The target was a DUF222 domain-containing protein from Rathayibacter, and the sequence used may represent a single domain of it. The binder was an antibody Fv, comprising the variable domains of a heavy chain (HC) and a light chain (LC).

Target sequence: MGTIDACRLLADRVEALAASDPPPRALIRAVARDIAGIRGGFLGPLDLLSGGRNRIRGRGFAEPYDDDTRGQARHFAGVAGATLHLGGPLAHLLLRTVGGDAAGSADDRLTRRAVEWSRLLRRGRLPVGDAGEWIRREICDCG

Starting design: VH: QVQLQQSGAELVKPGASVKLSCKASGYIFEDANIYWVKQRPGQGLEWIGEIDPENGVTNFNEKFKSKATLTVDKSSSTAYMQLSSLTSEDSAVYYCTRGRRFGYWGQGTLVTVSA VL: DIQMTQSPASLSVSVGETVTITCRASENIYIKLAWYQQKQGKSPQLLVYAANILGDGVPSRFSGSGSGTQYSLKINSLQSEDFGSYYCQHYYSKPFTFGGGTKLEIK

Modelled complex:
Amino acid sequence: MGTIDACRLLADRVEALAASDPPPRALIRAVARDIAGIRGGFLGPLDLLSGGRNRIRGRGFAEPYDDDTRGQARHFAGVAGATLHLGGPLAHLLLRTVGGDAAGSADDRLTRRAVEWSRLLRRGRLPVGDAGEWIRREICDCG
Amino acid sequence: QVQLQQSGAELVKPGASVKLSCKASGYIFEDANIYWVKQRPGQGLEWIGEIDPENGVTNFNEKFKSKATLTVDKSSSTAYMQLSSLTSEDSAVYYCTRGRRFGYWGQGTLVTVSA
Amino acid sequence: DIQMTQSPASLSVSVGETVTITCRASENIYIKLAWYQQKQGKSPQLLVYAANILGDGVPSRFSGSGSGTQYSLKINSLQSEDFGSYYCQHYYSKPFTFGGGTKLEIK
């Protein structure tokens, strides 16, 4: 209870980054950098291989996405960043192999949602101004 | 694939100490606490304590606070439990687990304390 | 410390039957309850957490229920691979404590 609500912080950070109304890919890149330490450009693949950085260490994810660790914000943001380099299907495959996501696990479910979030933004089906609220509504444990 | 690989069985004399290891793989070691559980033959399970691998902070079942010492080595992703002043009551299988709902278990280490 | 009282201590049943194992906490644990299965010679494995959420890969014939101080694990259409010991455990407050176990034997 007194621990950091990392899911809410993730959503709040996304909302803050979206305040300047950036293009979808720029928002996703900023989120991956600020939350998971995944840099843009050719350095991004190197950061993904290293597992990124755990900039928001905490809990607060809804049960389907809770792997009982404090790293799920990094997982979400990192996967979203990976979609910029690899596209959704290949990003998902990479996380299944390198990230150790077992099929049907909480990590696998969170990966699918992060890919979906990225795709909705990039295709214009989710406005960047709503990106944080989508996370709050769909991913976080909001009682 | 999350795995917790524990050290092999120990046969020790009363009064001695033993140090058990639990090597974690398949996830980022610092992201979840490692818990230790005792199971005596034919008996149930007892929670011993836990350690946060990021900062080394521990929490113990009071029953085991003077018996067990928990440490980690981040560089090898390995957690350790040292049991001191062994008696026959300490003969048991000891498990390490990851996460507070004990979703992943090591294979267990049998400790036998024999005169 | 919160005491977990588990019943029955043992049970002998046939394949295909439905089994219910109960667990009573000495105080409210606010659904912070897990169930584990331990087959002979093996480590425990998580079946249910948060009283009613199945662990990854757990067959749907297992289900958990309860709230407050009263909790149950139900196994529908028992299979031969389900024999072994079952334990409940709360993770509401420290120390985390386990029920005494239920040994499930196939008739």
């Amino acid at each position: 209870m007194g621990t950091i609500d990392a899911c809410r912080l993730l959503a709040d950070r996304v909302e803050a980054l979206a305040a300047s109304d950036p293009p979808p890919r720029a928002l996703i890149r900023a989120v991956a950098r600020d939350i998971a330490g995944i840099r843009g450009g050719f350095l991004g693949p190197l950061d993904l291989l290293s597992g990124g950085r755990n900039r928001i260490r905490g809990r607060g994810f809804a049960e389907p996405y809770d792997d009982d660790t404090r790293g799920q914000a990094r997982h979400f943001a990192g996967v979203a960043g990976a979609t910029l380099h690899l596209g959704g299907p290949l990003a998902h495959l990479l996380l299944r192999t390198v990230g150790g996501d077992a099929a049907g696990s909480a990590d696998d479910r969170l990966t699918r949602r992060a890919v979906e979030w990225s795709r909705l933004l990039r295709r214009g089906r989710l406005p960047v101004g709503d990106a944080g609220e989508w996370i709050r509504r769909e991913i976080c444990d909001c009682g | 694939q999350v795995q917790l690989q524990q050290s092999g069985a120990e046969l020790v004399k009363p009064g001695a100490s033993v140090k058990l290891s639990c090597k974690a793989s398949g996830y980022i070691f610092e992201d979840a606490n490692i818990y230790w559980v005792k199971q005596r033959p034919g008996q149930g399970l007892e929670w011993i304590g836990e350690i946060d691998p990021e900062n080394g902070v521990t929490n113990f079942n009071e029953k085991f606070k003077s018996k067990a010492t928990l440490t980690v080595d981040k560089s090898s992703s390995t957690a350790y439990m040292q049991l001191s002043s062994l008696t026959s009551e300490d003969s048991a299988v000891y498990y390490c687990t990851r996460g507070r709902r004990f979703g992943y278990w090591g294979q267990g280490t049998l400790v036998t304390v024999s005169a | 410390d919160i005491q977990m009282t588990q019943s029955p201590a043992s049970l002998s049943v046939s394949v295909g039957e439905t089994v219910t194992i109960t667990c009573r906490a000495s105080e409210n644990i606010y659904i912070k309850l897990a169930w584990y299965q331990q087959k002979q010679g093996k480590s425990p494995q998580l079946l249910v957490y948060a009283a009613n959420i199945l662990g990854d890969g757990v067959p749907s014939r297992f289900s958990g229920s309860g709230s407050g101080t009263q909790y149950s694990l139900k196994i529908n259409s028992l299979q031969s691979e389900d024999f072994g010991s079952y334990y409940c455990q709360h993770y509401y407050s420290k120390p985390f404590t386990f029920g005494g176990g239920t040994k499930l034997e196939i008739k």

The site lay mostly in loops, where the target's basic R57, R59 and R70 neighboured its acidic E63, D66 and D68, with R74 and R109 contributed by helices. All structures were modelled, and every outcome came from comparing predicted interfaces rather than from measurement. Numbering is sequential along each chain, and residues without an HC or LC label belong to the target. Each design was built on the incumbent, the best design up to that point.

## Design 1

The HC mutations were I to W at position 28, R to W at 100 and R to V at 101. HC I28 had rested against R74, HC R100 had hydrogen-bonded to D68 through its backbone, and HC R101 had formed salt bridges with D66 and D68. The combination was likely a large setback. No reliable pose emerged, plausibly because the acidic loop had lost its positive partners.

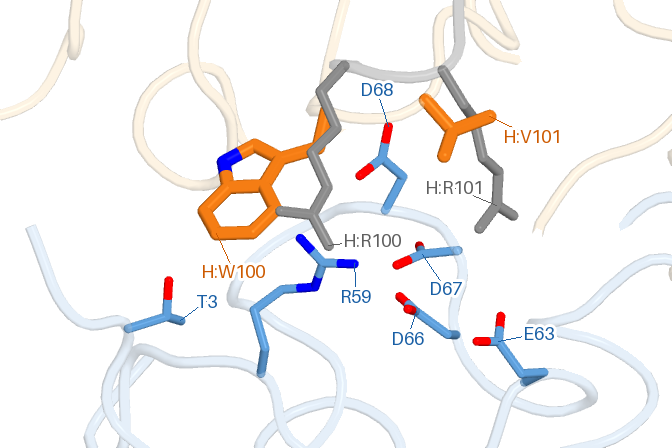
HC R to W at 100 and R to V at 101 near target R59, E63, D66 and D68, with old side chains gray, new ones orange and target residues blue. Only one of the repeated predictions is pictured each time, with dashes for its possible hydrogen bonds; some don't hold up in repeat predictions, and the text doesn't count them.

## Design 2

HC N33, which hydrogen-bonded to R70, and HC P53, which grazed it, were both changed to V. The predicted hold on the target was looser than the incumbent's. The binder could not be placed with confidence. Valine's side chain cannot accept a hydrogen bond from arginine, which may have contributed.

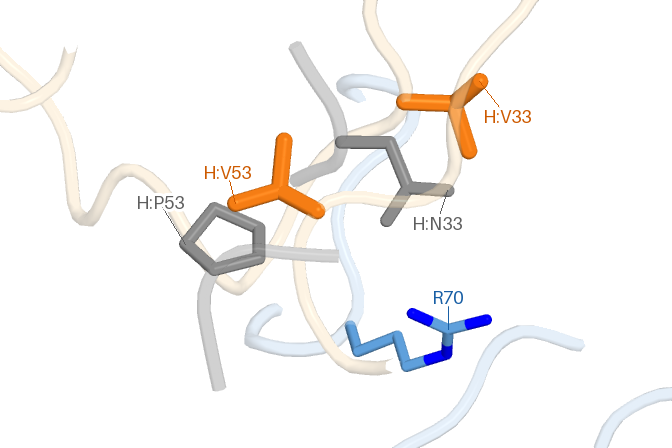
HC N to V at 33 and P to V at 53 beside target R70.

## Design 3

This design combined I to M at HC position 28, P to H at HC 53 and I to H at LC 53. The original residues had lain against R74, brushed R70 and packed against E63, respectively. These mutations probably left the binder binding less tightly. The pose was uncertain, and the contacts offered no clear explanation.

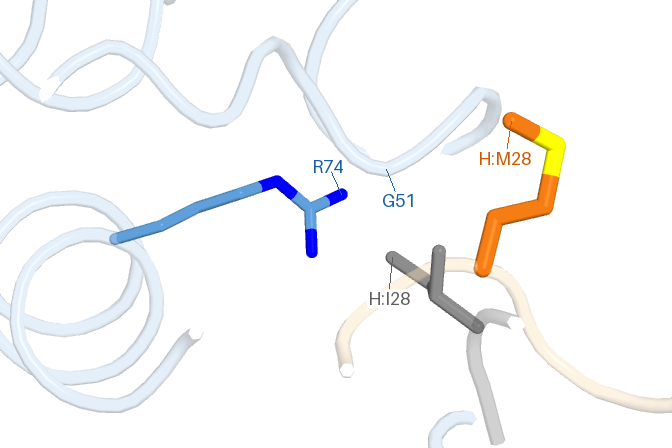
HC I to M at 28 with target G51 and R74.

## Design 4

The HC received D to N at position 31 and N to Y at 33. HC D31 had formed a salt bridge with R74 and hydrogen bonds with N54 and the R70 backbone, while HC N33 had bonded to R70. The variant was predicted to bind far worse than the incumbent. It had no dependable pose, perhaps reflecting lost charge near R74 or crowding near R70.

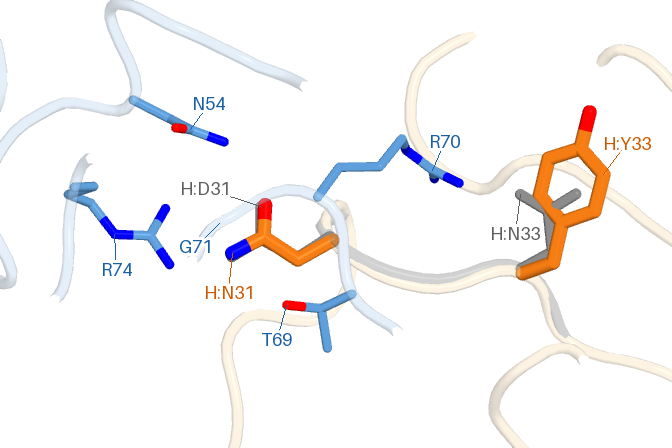
HC D to N at 31 and N to Y at 33, laid onto the earlier pose, near target N54, R70 and R74.

## Design 5

Three HC mutations followed: G to S at position 26, D to Y at 31 and R to V at 101. HC G26 had no lasting contact, whereas HC D31 paired with R74 and HC R101 with D66 and D68. Together they were likely a severe setback. The model settled on no binding mode, possibly because salt bridges to both the basic and acidic patches had been removed.

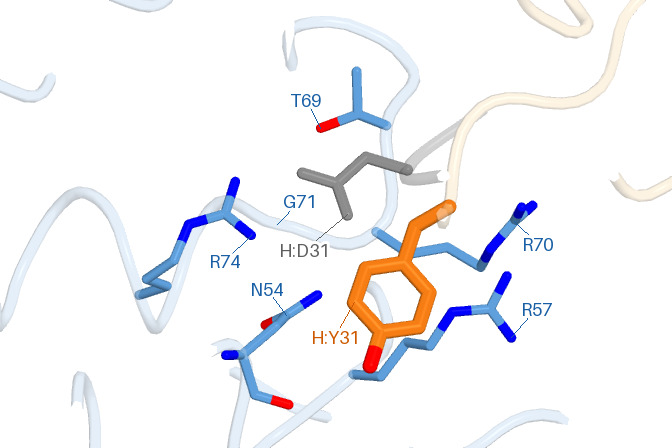
HC D to Y at 31, laid onto the earlier pose, near target N54, R57, R70 and R74.

## Design 6

The HC mutations were A to T at position 32, which had packed against T69, and N to D at 33, which had hydrogen-bonded to R70. They left the modelled hold about as it was, and the incumbent was retained.

HC T32 added a hydrogen bond to the D68 backbone, HC D33 formed a salt bridge with R70, and new contacts reached E63 and R109. However, HC I28 lost R74 and HC E30 lost R70, so gains and losses may have cancelled.

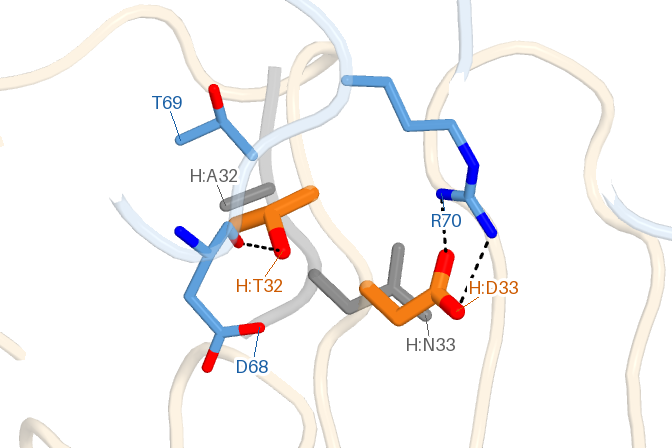
HC A to T at 32 and N to D at 33 with target D68, T69 and R70.

## Design 7

The HC underwent R to L at position 100 and R to S at 101. Both arginines had bonded to D68 through their backbones, and HC R101 had also paired with the D66 and D68 carboxylates. The result probably bound much less tightly. No credible pose was found, again consistent with the acidic loop needing a positive partner.

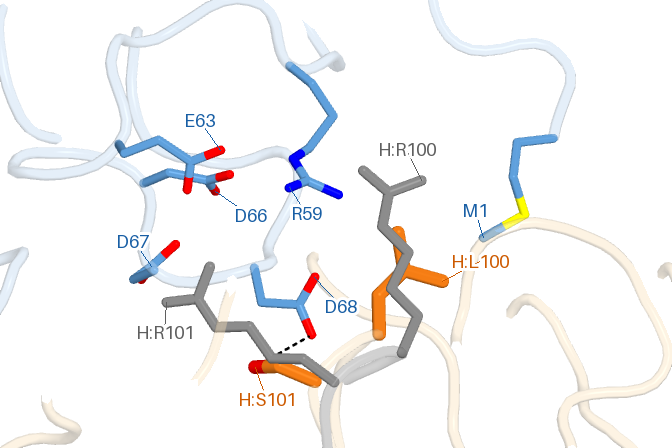
HC R to L at 100 and R to S at 101 near target R59, E63, D66 and D68.

## Design 8

Here R to I at HC position 100 accompanied D to N at LC 56. HC R100 had bonded to D68 by its backbone while lying near the like-charged R59, and LC D56 had touched S105 and paired with R109. The variant was predicted to bind better and became the incumbent.

HC I100 kept the backbone bond, while LC N56 made no persistent contact. Relief of repulsion from R59 may have helped, although the two mutations were not separated.

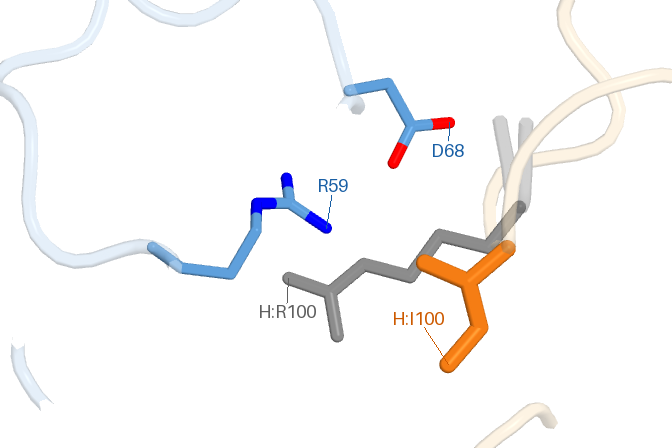
HC R to I at 100 with target R59 and D68.

## Design 9

The HC mutations were E to Y at position 30, I to L at 100 and R to Q at 101. HC E30 had only grazed R57 and R70, HC I100 had held the backbone bond to D68, and HC R101 had contacted D68 and paired with D66. The set was likely a major setback. The pose became unreliable, perhaps because glutamine, though polar, cannot replace a salt bridge.

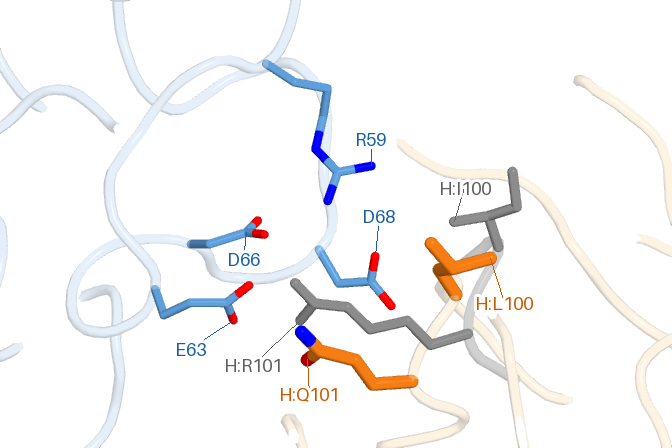
HC I to L at 100 and R to Q at 101 near target R59, E63, D66 and D68.

## Design 10

The HC received N to D at position 33, D to Y at 52 and I to R at 100. HC N33 had hydrogen-bonded to R70, HC D52 had formed salt bridges with R57 and R70, and HC I100 had bonded to D68 by its backbone. The computed hold was tighter than the incumbent's, and all three mutations were carried forward.

HC D33 bridged R59 and R70, HC Y52 packed against R70, and the restored HC R100 paired with E63, D66 and D68. HC D31 took over the salt bridge to R57 from HC E54, and LC K32 reached D141. By engaging R59, HC D33 may have made a nearby arginine easier to accommodate, though it had brought no net gain in design 6.

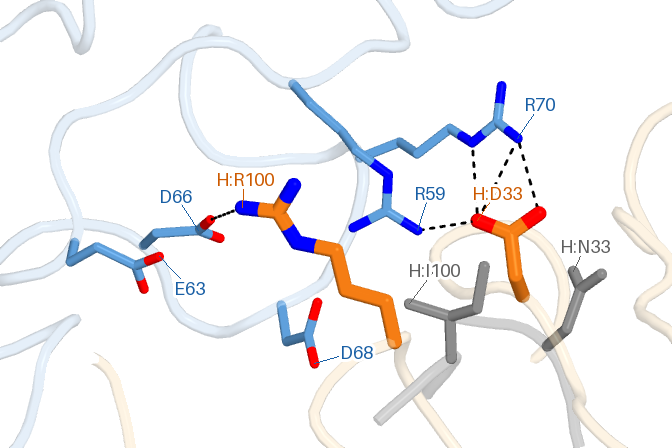
HC N to D at 33 and I to R at 100 among target R59, E63, D66, D68 and R70.

## Design 11

The HC mutations were D to W at position 33, which had bridged R59 and R70, and G to Y at 99, which had skimmed D68. They probably weakened binding greatly. No trustworthy pose remained, and either the lost charge or the added bulk could have been responsible.

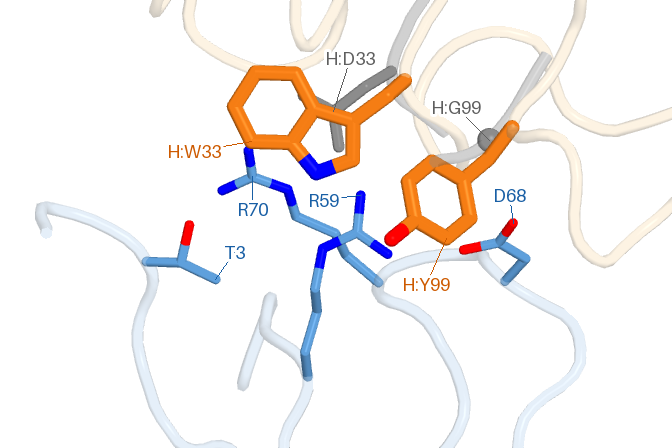
HC D to W at 33 and G to Y at 99, laid onto the earlier pose, near target R59, D68 and R70.

## Design 12

This design carried I to L at HC position 28, E to G at HC 30 and Y to V at HC 52. Previously, HC I28 had brushed R74, HC E30 had bonded to R57 through its backbone, and HC Y52 had lain against R70. Predicted binding was far worse than the incumbent's.

HC G30 kept the backbone bond, but HC L28 had no stable contact and HC V52 scarcely reached R70. Lost aromatic packing and the flexibility of glycine were both possible causes.

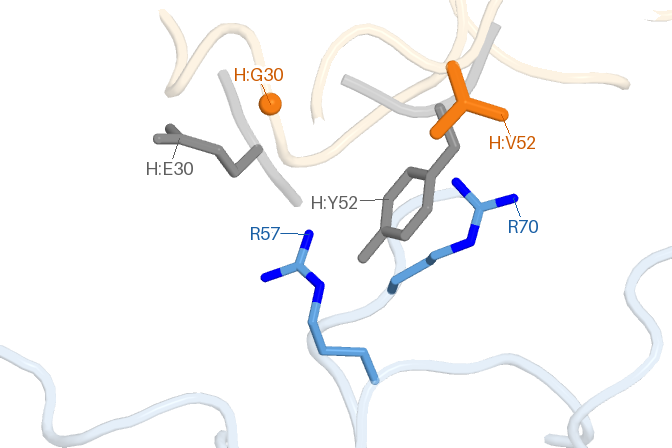
HC E to G at 30 and Y to V at 52 with target R57 and R70.

## Design 13

D to W at HC position 33 was paired with Y to W at LC 91. HC D33 had engaged R59 and R70, and LC Y91 had packed against and hydrogen-bonded to E63. The pair was likely a large setback. The binder had no well-defined placement, as in design 11, which cast suspicion on the shared HC W33 without isolating it.

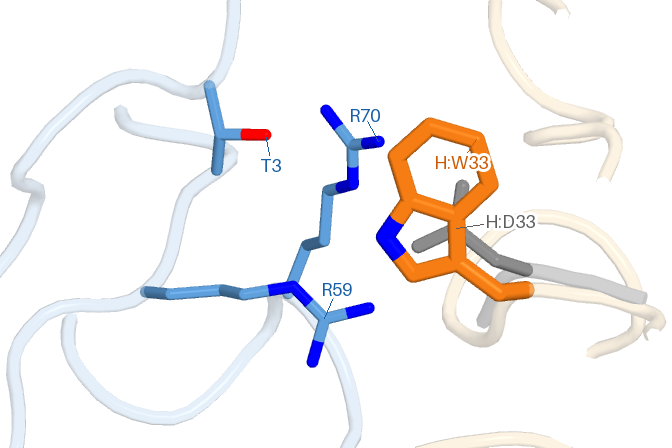
HC D to W at 33, laid onto the earlier pose, near target R59 and R70.

## Design 14

The mutations were D to L at HC position 33, R to E at HC 100 and Y to R at LC framework position 49. HC D33 had paired with R59 and R70, HC R100 with E63, D66 and D68, and LC Y49 had hydrogen-bonded to R109. The predicted hold became much looser.

HC L33 made only marginal contact with R70. HC E100 paired with R59 but lay near D68, while LC R49 paired with E63 but lay near R109, and LC K32 lost its salt bridges. Repulsion and lost pairings apparently outweighed the new attractions.

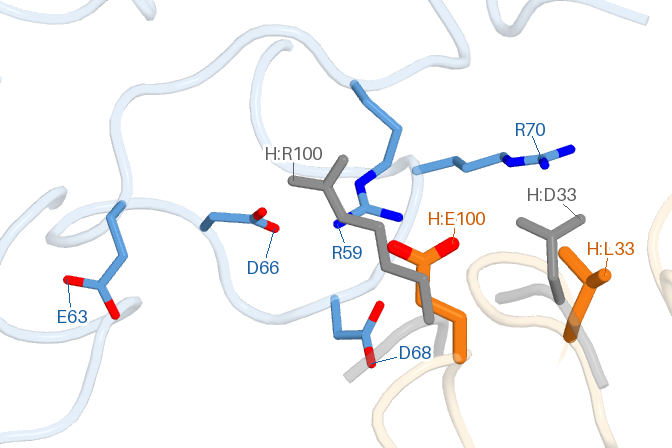
HC D to L at 33 and R to E at 100 among target R59, E63, D66, D68 and R70.

## Design 15

I to L at HC position 28 and D to Q at HC 33 were joined by N to Q at LC 56. HC I28 had lightly touched R74, HC D33 had bridged R59 and R70, and LC N56 had grazed G104 and S105. The variant probably bound far less tightly. Its pose was unresolved, suggesting that a neutral amide could not stand in for HC D33 in this background.

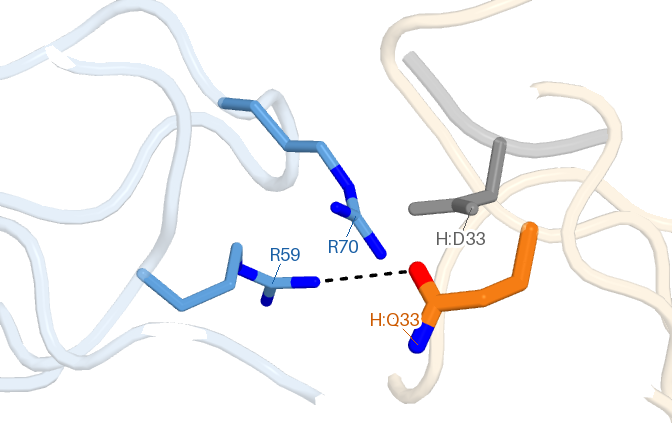
HC D to Q at 33 with target R59 and R70.

## Design 16

The mutations were F to S at HC position 102, Y to G at LC 30 and F to L at LC 96. HC F102 had just brushed D68, and neither LC residue had a sustained contact. The design was predicted to bind better and replaced the incumbent.

The smaller residues added no contacts, and HC R101 lost its salt bridge to D68. The contacts therefore did not explain the gain.

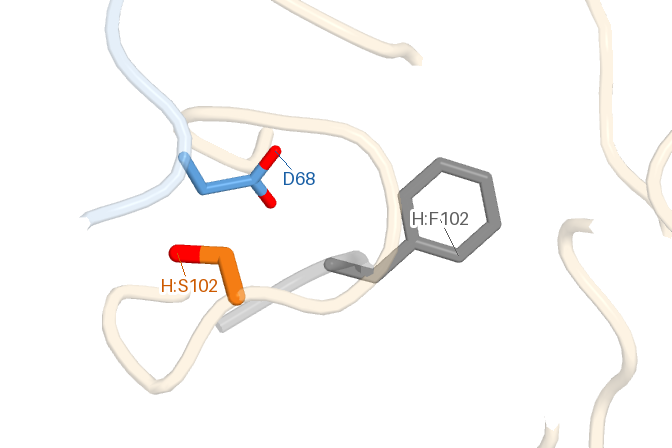
HC F to S at 102 beside target D68.

## Design 17

The HC received G to S at position 99, R to E at 100 and S to N at 102. HC G99 and HC S102 had skimmed D68, while HC R100 had paired with D66 and D68. The combination was likely a severe setback.

HC S99 gained a hydrogen bond to the D68 backbone, and HC N102 remained peripheral. HC E100 paired with R59 but faced the like charges of D66 and D68, while HC D33 lost R59 and LC I53 lost E63 and P64. As in design 14, an acid here seemed poorly matched to the loop.

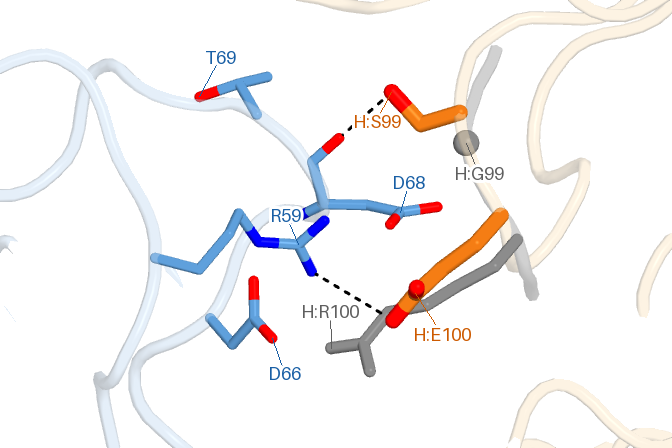
HC G to S at 99 and R to E at 100 near target R59, D66, D68 and T69.

## The resulting design and the target's preferences

Design 16 was the best overall, with a confidently modelled interface and far better predicted binding than the start. It differed from the start by HC D33, Y52 and S102 and LC G30, N56 and L96.

Final design: VH: QVQLQQSGAELVKPGASVKLSCKASGYIFEDADIYWVKQRPGQGLEWIGEIYPENGVTNFNEKFKSKATLTVDKSSSTAYMQLSSLTSEDSAVYYCTRGRRSGYWGQGTLVTVSA VL: DIQMTQSPASLSVSVGETVTITCRASENIGIKLAWYQQKQGKSPQLLVYAANILGNGVPSRFSGSGSGTQYSLKINSLQSEDFGSYYCQHYYSKPLTFGGGTKLEIK

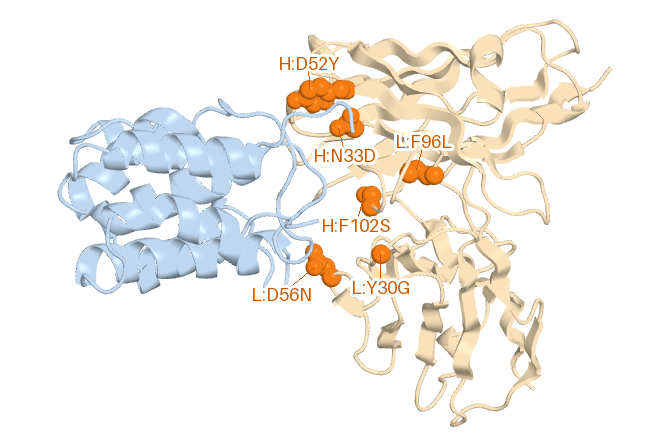
The whole final complex, with the target pale blue, the binder pale orange and side chains differing from the start as orange spheres.

The predictions favored a binder that matched both charged patches, although mutations were always grouped and individual roles remained inferences. The basic patch was best met by aspartates, HC D31 facing R57 and R74 and HC D33 facing R59 and R70, with the aromatic HC Y52 against R70. The acidic patch was met by HC R100 and HC R101. Every design that replaced HC R101 fared far worse, whereas HC position 100 also accepted isoleucine in one background. On the LC, K32 paired with E63 and D141, Y91 and Y49 hydrogen-bonded to E63 and R109, and I53 packed against E63 and P64.

The predictions disfavored designs that removed the charge at HC 31 or 101, placed a hydrophobic or bulky residue or glutamine at HC 33, or put glutamate at HC 100. With opposite charges so close together on this target, a new salt bridge was of little predicted value if the same side chain also approached a like charge and displaced existing pairings.